User: Which surface of the Pseudomonas phage tail assembly chaperone does this nanobody cover?

Target: MAKIKIAPAPTFGATVQIPRVGGESLAVGFTFKYLDRLALAAFIDQQQADAQVLVEGVDKRTVVEQAQAEIDVQVKNMLTVVDQWDFEDALGEDSLRALATTFAGAPEAVMSAYFQAYREARLGN

Starting binder: QVQLVESGGGLVQAGGSLRLSCAVSGRTDEIFQLGWFRQAPGKEREFVAGIYLLIDHPYVADSAKGRFTISRDNAKNSVYLQMDSLKPEDTALYYCAADGQWGPKKLSPNSPKLYWGQGTQVTVSS

Predicted starting complex, target first:
């Protein structure tokens, strides 16, 4: 067995259950970018800051404008950590936006699967 | 599904201490934050303390700052609320709560998909 370095694998996989209106959830394979402990904490900090901006602007936006602002943040987060996916569509900003727009629960499912992988690794200790 | 069972409540004199425990079972890899809320009679349920499990980052409400400490025991999937310098206004039913999906905001009574325990009573006498 080769020696083991303190160097994480750059990516990891998970299956995401994409919820749908009027149908069963879709099980879709994703490959995610690994963030080390400090980078992950910084990502969480950024998400908290973005969520605060969304809350502060709620009274100044129409319903459509608020939805668009939320989708923009969701796409930014997914672009940060999604490396590959098993949809036929090529991965990119436009297709992530289509995912978030078409399946409103998908961005939360993607992020939950991402962070659940880290939770599993800690519990497995 | 996740189940939460609180313990450690009771009657204590002002200035005293109590330690609440919350045992977490089920699909514990599906939760990301644990916290404590409380509800006094005739009042809204309010946030007390929470912790991000992945990064072990605790946070407390202003009313509890300096007096209450939240901690966890990784080996037992338990979270604890150490309450010191208790005041009669801390009298309430204390609930353990967990999120059911990732969200970046700190826990609040309006957080989506919260799992709740049944609560444990804390009574602080003068």
């Amino acid at each position: 067995m080769a020696k083991i370095k303190i160097a994480p694998a750059p990516t990891f996989g998970a299956t995401v259950q994409i919820p749908r209106v009027g149908g069963e959830s879709l099980a879709v394979g994703f490959t995610f970018k690994y963030l080390d402990r400090l980078a992950l904490a910084a990502f969480i900090d950024q998400q908290q800051a973005d969520a605060q901006v969304l809350v502060e602007g709620v009274d100044k936006r129409t319903v459509v404008e608020q939805a668009q602002a939320e989708i923009d943040v969701q796409v930014k987060n997914m672009l940060t950590v999604v490396d590959q996916w098993d949809f036929e569509d090529a991965l990119g900003e436009d297709s992530l936006r289509a995912l978030a727009t078409t399946f409103a629960g998908a961005p939360e499912a993607v992020m939950s699967a991402y962070f659940q992988a880290y939770r599993e690794a800690r519990l497995g200790n | 599904q996740v189940q939460l069972v609180e313990s450690g409540g009771g009657l204590v004199q002002a200035g005293g201490s109590l330690r609440l425990s919350c045992a977490v079972s089920g699909r514990t890899d599906e939760i990301f934050q644990l916290g404590w809320f409380r509800q006094a009679p005739g009042k809204e349920r309010e946030f007390v303390a929470g912790i991000y499990l992945l990064i072990d980052h605790p946070y407390v409400a202003d009313s509890a700052k300096g007096r209450f400490t939240i901690s966890r025991d990784n080996a037992k999937n338990s979270v604890y609320l150490q309450m010191d310098s208790l005041k009669p206004e801390d009298t309430a039913l204390y609930y353990c709560a967990a999120d059911g999906q990732w969200g970046p905001k700190k826990l609040s009574p309006n957080s989506p998909k919260l799992y709740w325990g049944q609560g444990t009573q804390v009574t602080v006498s003068s």

Reply: It covers a helical surface formed mainly by target residues 44 to 55 and 108 to 122, numbering each chain sequentially rather than by an antibody scheme. The binder's CDR1 lies near the target's Gln116, Arg119 and Glu120, while CDR2 and CDR3 reach across both stretches. All structures and binding outcomes here are computed, not measured.

User: How does mutating the binder's Ile31 to Leu look for binding?

Reply: Poor; predicted binding deteriorates. Either residue at this CDR1 position makes a backbone hydrogen bond to the target's Arg119. Contacts shift elsewhere, with the binder's Asp29 no longer resting against the target's Gln116, so isoleucine's branching may help shape the loop. The starting design remains the template, the one each mutation builds on.

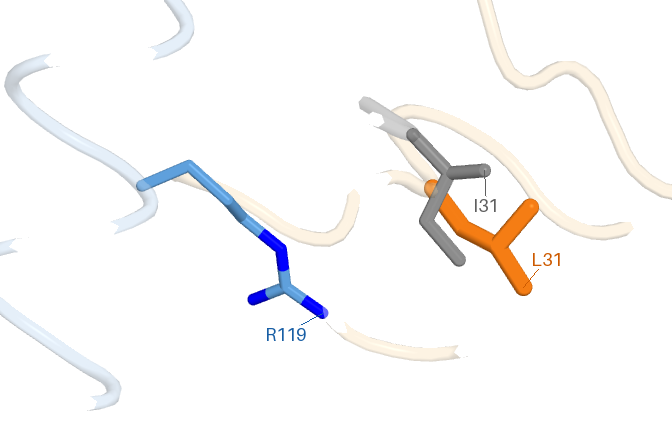
Ile31 to Leu near the target's Arg119, with the old side chain gray, the new one orange and target residues blue. Throughout, dashed lines are the polar contacts of just the one model drawn; the text counts only contacts that most of the models share.

User: Is it correct that the design with Asp29 to Ser and His57 to Lys outperforms the template?

Reply: Yes, it is predicted to. Asp29 hydrogen-bonds to the target's Gln116 but sits near the similarly charged Glu120. Ser29 gives up that bond and lies against Arg119 and Glu120. In CDR2, Lys57 grazes the target's Gln48, where histidine has no lasting contact. Relief of repulsion is plausible, though neither mutation is tested alone. Both enter the template.

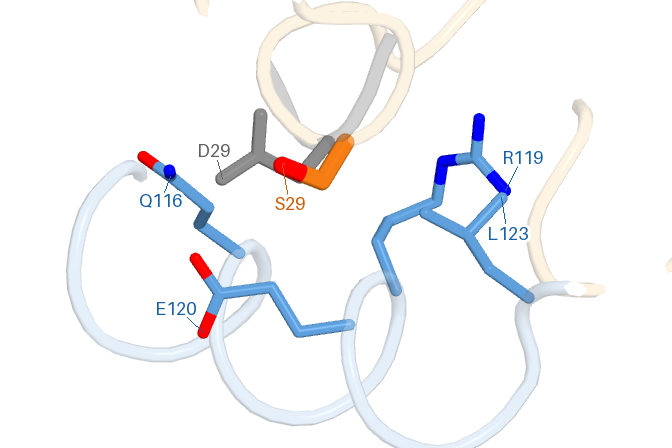
Asp29 to Ser beside the target's Gln116, Arg119, Glu120 and Leu123.

User: How would binding shift if this new template took on Ile31 to Leu?

Reply: It is predicted to weaken sharply, so Ile31 stays. The backbone bond to the target's Arg119 survives, and the contacts do not explain the loss.

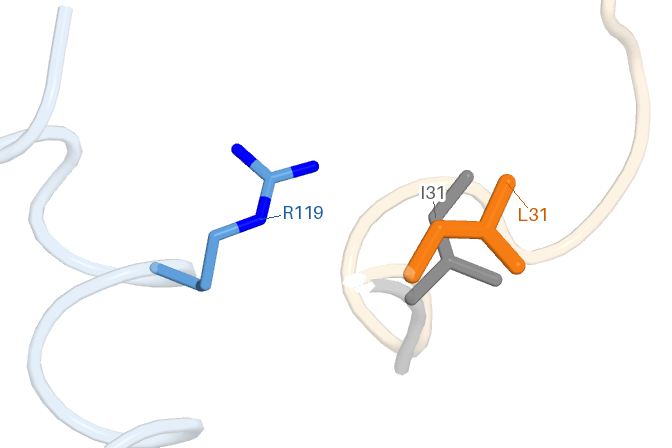
Ile31 to Leu with the target's Arg119.

User: Is the design with Leu54 to Trp and Trp102 to Phe worse at binding than the template?

Reply: Yes, far worse in the prediction. The binder's Leu54, in CDR2, nestles against the target's Phe115, Tyr118 and Arg119, with a backbone hydrogen bond to Arg122. Trp102, in CDR3, covers the target's Ile44, Met111, Ser112 and Phe115 and hydrogen-bonds to Gln47 and, through the backbone, Ser112. The mutant cannot be placed reliably. Tryptophan may crowd position 54, and phenylalanine lacks the indole's reach and hydrogen-bond donor, but their effects cannot be separated. Neither is kept.

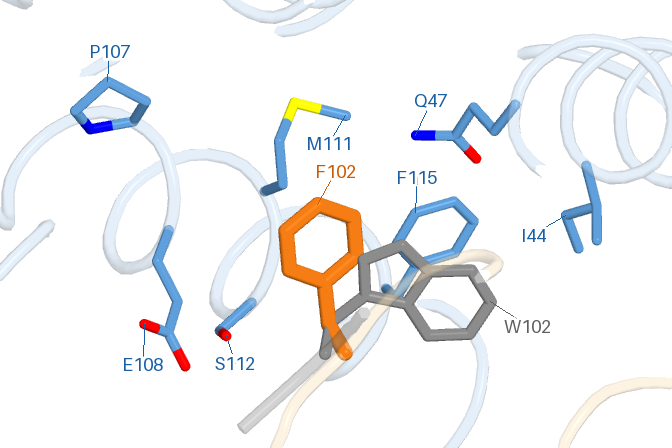
Trp102 to Phe among target residues including Ile44, Gln47, Met111, Ser112 and Phe115.

User: How does Pro104 to His look?

Reply: Very poor; modelled binding falls steeply. Pro104 in CDR3 sits against the target's Gln47, Gln48 and Ala51. Histidine keeps the glutamines but loses Ala51, and the binder's Gln101 stops packing against the target's Glu108. Proline's compact, rigid ring may hold the loop in a useful shape, and it stays.

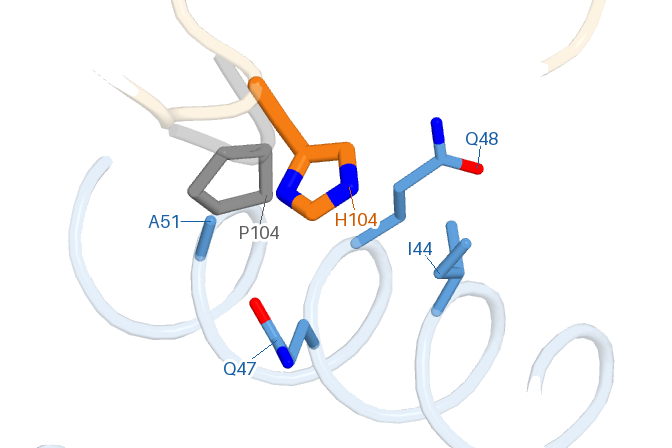
Pro104 to His facing the target's Ile44, Gln47, Gln48 and Ala51.

User: Is it fair to say that Phe32 to Tyr with Leu54 to Phe beats the template?

Reply: No, it is predicted to underperform badly. Phe32 in CDR1 lies against the target's Ser112, Phe115, Gln116 and Arg119, sharing Phe115 and Arg119 with the binder's Leu54. No trustworthy arrangement emerges for the mutant. An added hydroxyl, a bulkier ring or both may overfill this patch. The template is unchanged.

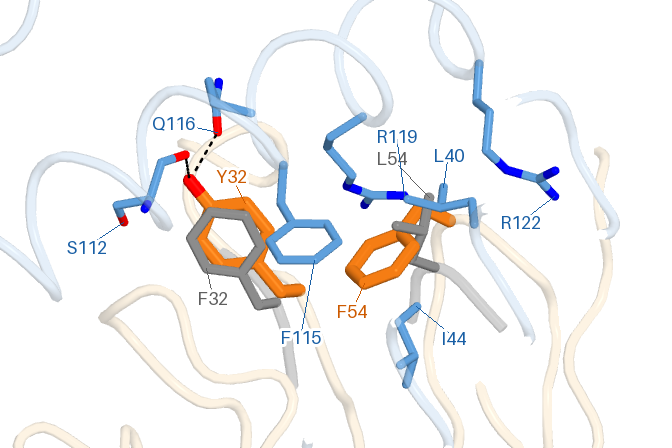
Phe32 to Tyr and Leu54 to Phe near target residues including Ser112, Phe115, Gln116 and Arg119.

User: How would binding shift with Ser29 to Ile and Glu30 to Arg?

Reply: It is expected to weaken, so both are dropped. Ser29 rests against the target's Arg119 and Glu120, whereas Ile29 only brushes Arg119 and Asn125. Binder position 30 skims the target's Gln116 either way. The lost packing may matter, but arginine could also contribute.

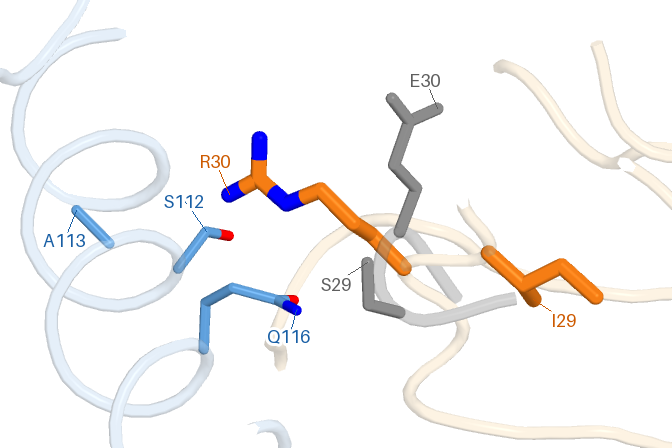
Ser29 to Ile and Glu30 to Arg, with the old binder laid onto the new pose, near the target's Ser112, Ala113 and Gln116.

User: Does the design with Phe32 to Met and Pro104 to Val bind worse than the template?

Reply: Yes, computed binding is much worse, and neither is kept. The pair replaces both the aromatic ring against the target's Phe115 and the proline against Gln47, Gln48 and Ala51. The new pose is too uncertain to read, though losing either ring could loosen the fit.

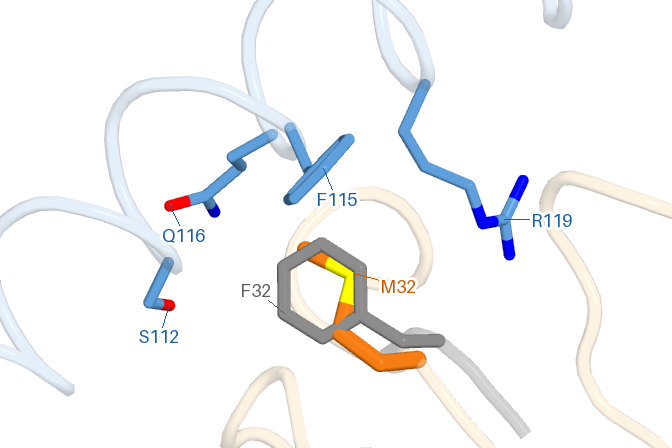
Phe32 to Met beside the target's Ser112, Phe115, Gln116 and Arg119.

User: How does Glu30 to Ser look for binding?

Reply: Promising: predicted binding improves, and Ser30 joins the template. Both residues only graze the target's Gln116, so direct contacts do not explain the gain. A small, uncharged polar side chain may suit this edge of CDR1.

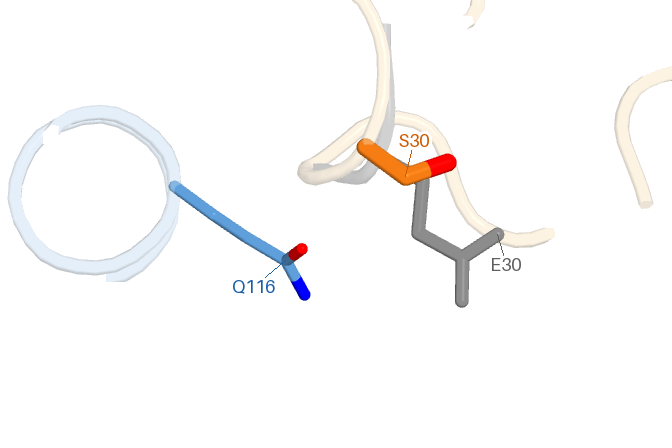
Glu30 to Ser next to the target's Gln116.

User: Is it correct that Gln101 to Gly outperforms this template?

Reply: No, predicted performance is on par. Gln101 in CDR3 leans on and hydrogen-bonds to the target's Glu108, while glycine scarcely reaches Glu108 and Ser112. That bond may be worth little, perhaps because water competes for it. Gln101 stays.

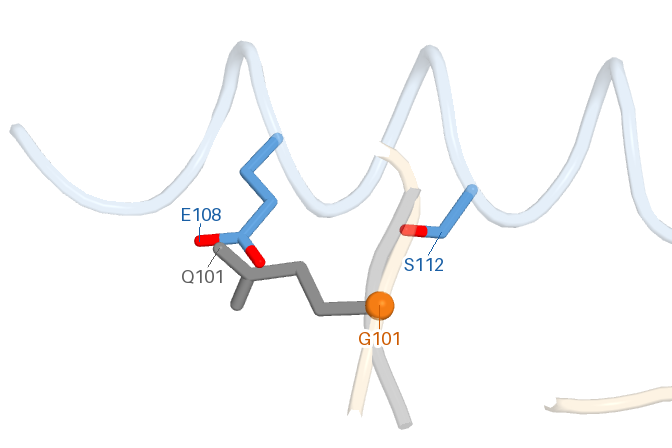
Gln101 to Gly near the target's Glu108 and Ser112.

User: What would happen to binding with Ile31 to Leu and Lys106 to Arg?

Reply: It is predicted to weaken. Leu31 retains the backbone bond to the target's Arg119, and neither residue at CDR3 position 106 consistently meets the target. The binder's Ser29 trades packing against the target's Glu120 for a backbone bond to Gln116, suggesting a CDR1 adjustment. Neither mutation carries forward.

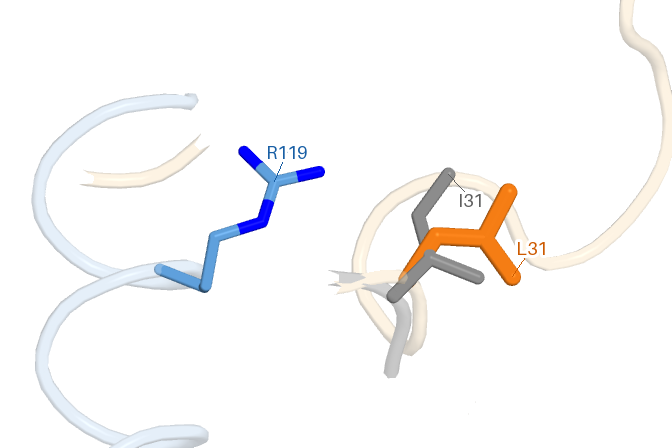
Ile31 to Leu beside the target's Arg119.

User: Is the design with Asp99 to Arg and Lys105 to Tyr worse than the template?

Reply: No, modelled binding is equivalent. In CDR3, position 99 has no stable target contact with either charge, and Tyr105 covers the target's Ala51 and Val55 as lysine does. Lysine's hydrocarbon stem may already suffice for these small nonpolar residues. The template stands.

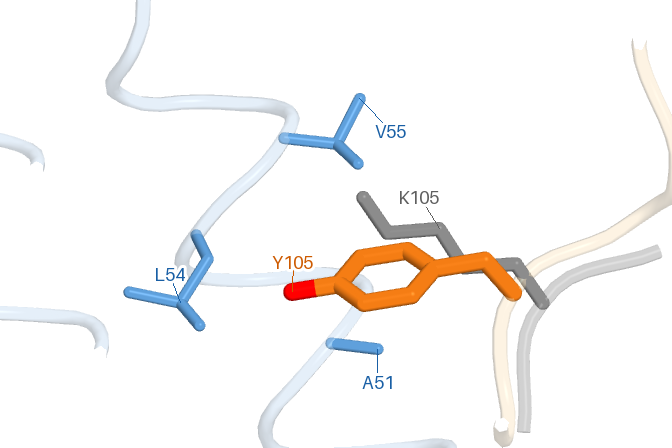
Lys105 to Tyr with the target's Ala51, Leu54 and Val55.

User: How does Ser30 to Leu look?

Reply: Unfavorable; computed binding declines, so Ser30 stays. Leucine makes the same glancing contact with the target's Gln116. It probably adds hydrophobic surface with nowhere to bury it, consistent with a preference for a small polar residue here.

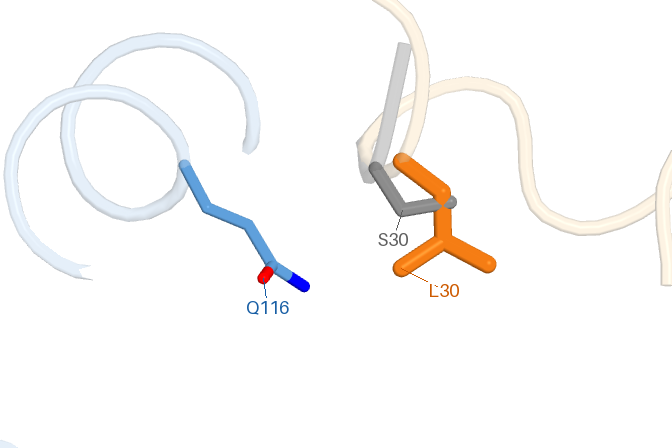
Ser30 to Leu next to the target's Gln116.

User: Is it true that Ile31 to Leu with Pro58 to Thr beats the template?

Reply: No, it is predicted to fall far short. The backbone bond to the target's Arg119 persists, and CDR2 position 58 has no regular target contact before or after. However, the binder's Ser29 and Lys105 lose packing against the target's Glu120 and Ala51, respectively. Leu31 is unfavorable alone, while threonine's share is unknown. Both are dropped.

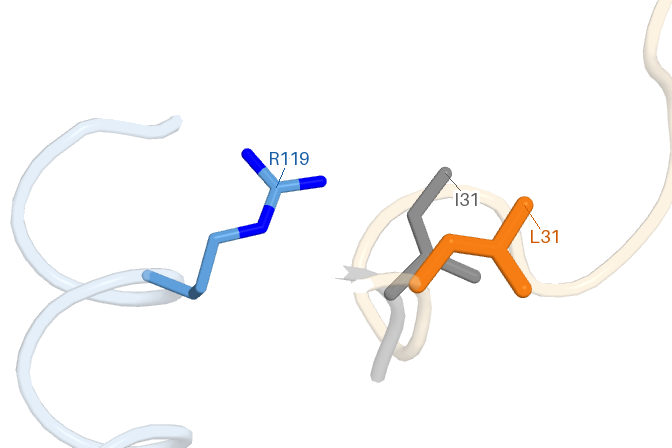
Ile31 to Leu near the target's Arg119.

User: How would binding shift with Lys105 to Val?

Reply: It is expected to stay about the same. Lysine lies along the target's Ala51 and Val55, whereas the shorter valine just brushes Ala51, and the binder's Pro104 also loses its packing there. These outer contacts seem to contribute little. Lys105 stays.

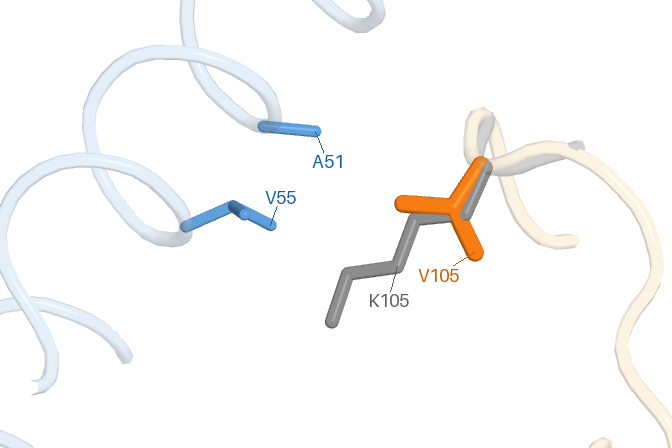
Lys105 to Val facing the target's Ala51 and Val55.

User: Which design is best overall, and what does this target want from a binder?

Reply: The best carries Asp29 to Ser, Glu30 to Ser and His57 to Lys. It is predicted to bind far better than the start, with moderate confidence in its interface.

Final binder: QVQLVESGGGLVQAGGSLRLSCAVSGRTSSIFQLGWFRQAPGKEREFVAGIYLLIDKPYVADSAKGRFTISRDNAKNSVYLQMDSLKPEDTALYYCAADGQWGPKKLSPNSPKLYWGQGTQVTVSS

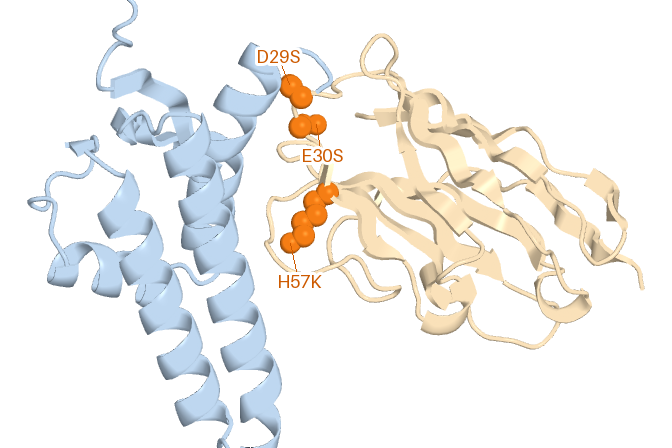
The whole final complex, with the target pale blue, the binder pale orange and side chains that differ from the start as orange spheres.

The predictions favor keeping the binder's Phe32, Leu54 and Trp102 as a hydrophobic core around the target's Phe115, although these positions are only mutated in pairs. They also favor Pro104 against the target's Gln47 and Gln48, and isoleucine over leucine at binder position 31, despite their shared backbone bond to the target's Arg119.

Near the target's Gln116 and Glu120, they favor small, neutral polar residues at binder positions 29 and 30 over acidic or bulky ones, with clearer evidence at 30. Binder positions 99, 101 and 105 tolerate the mutations tried without gain. The predictions argue most strongly against resizing the core side chains, replacing Pro104 or putting leucine at 31.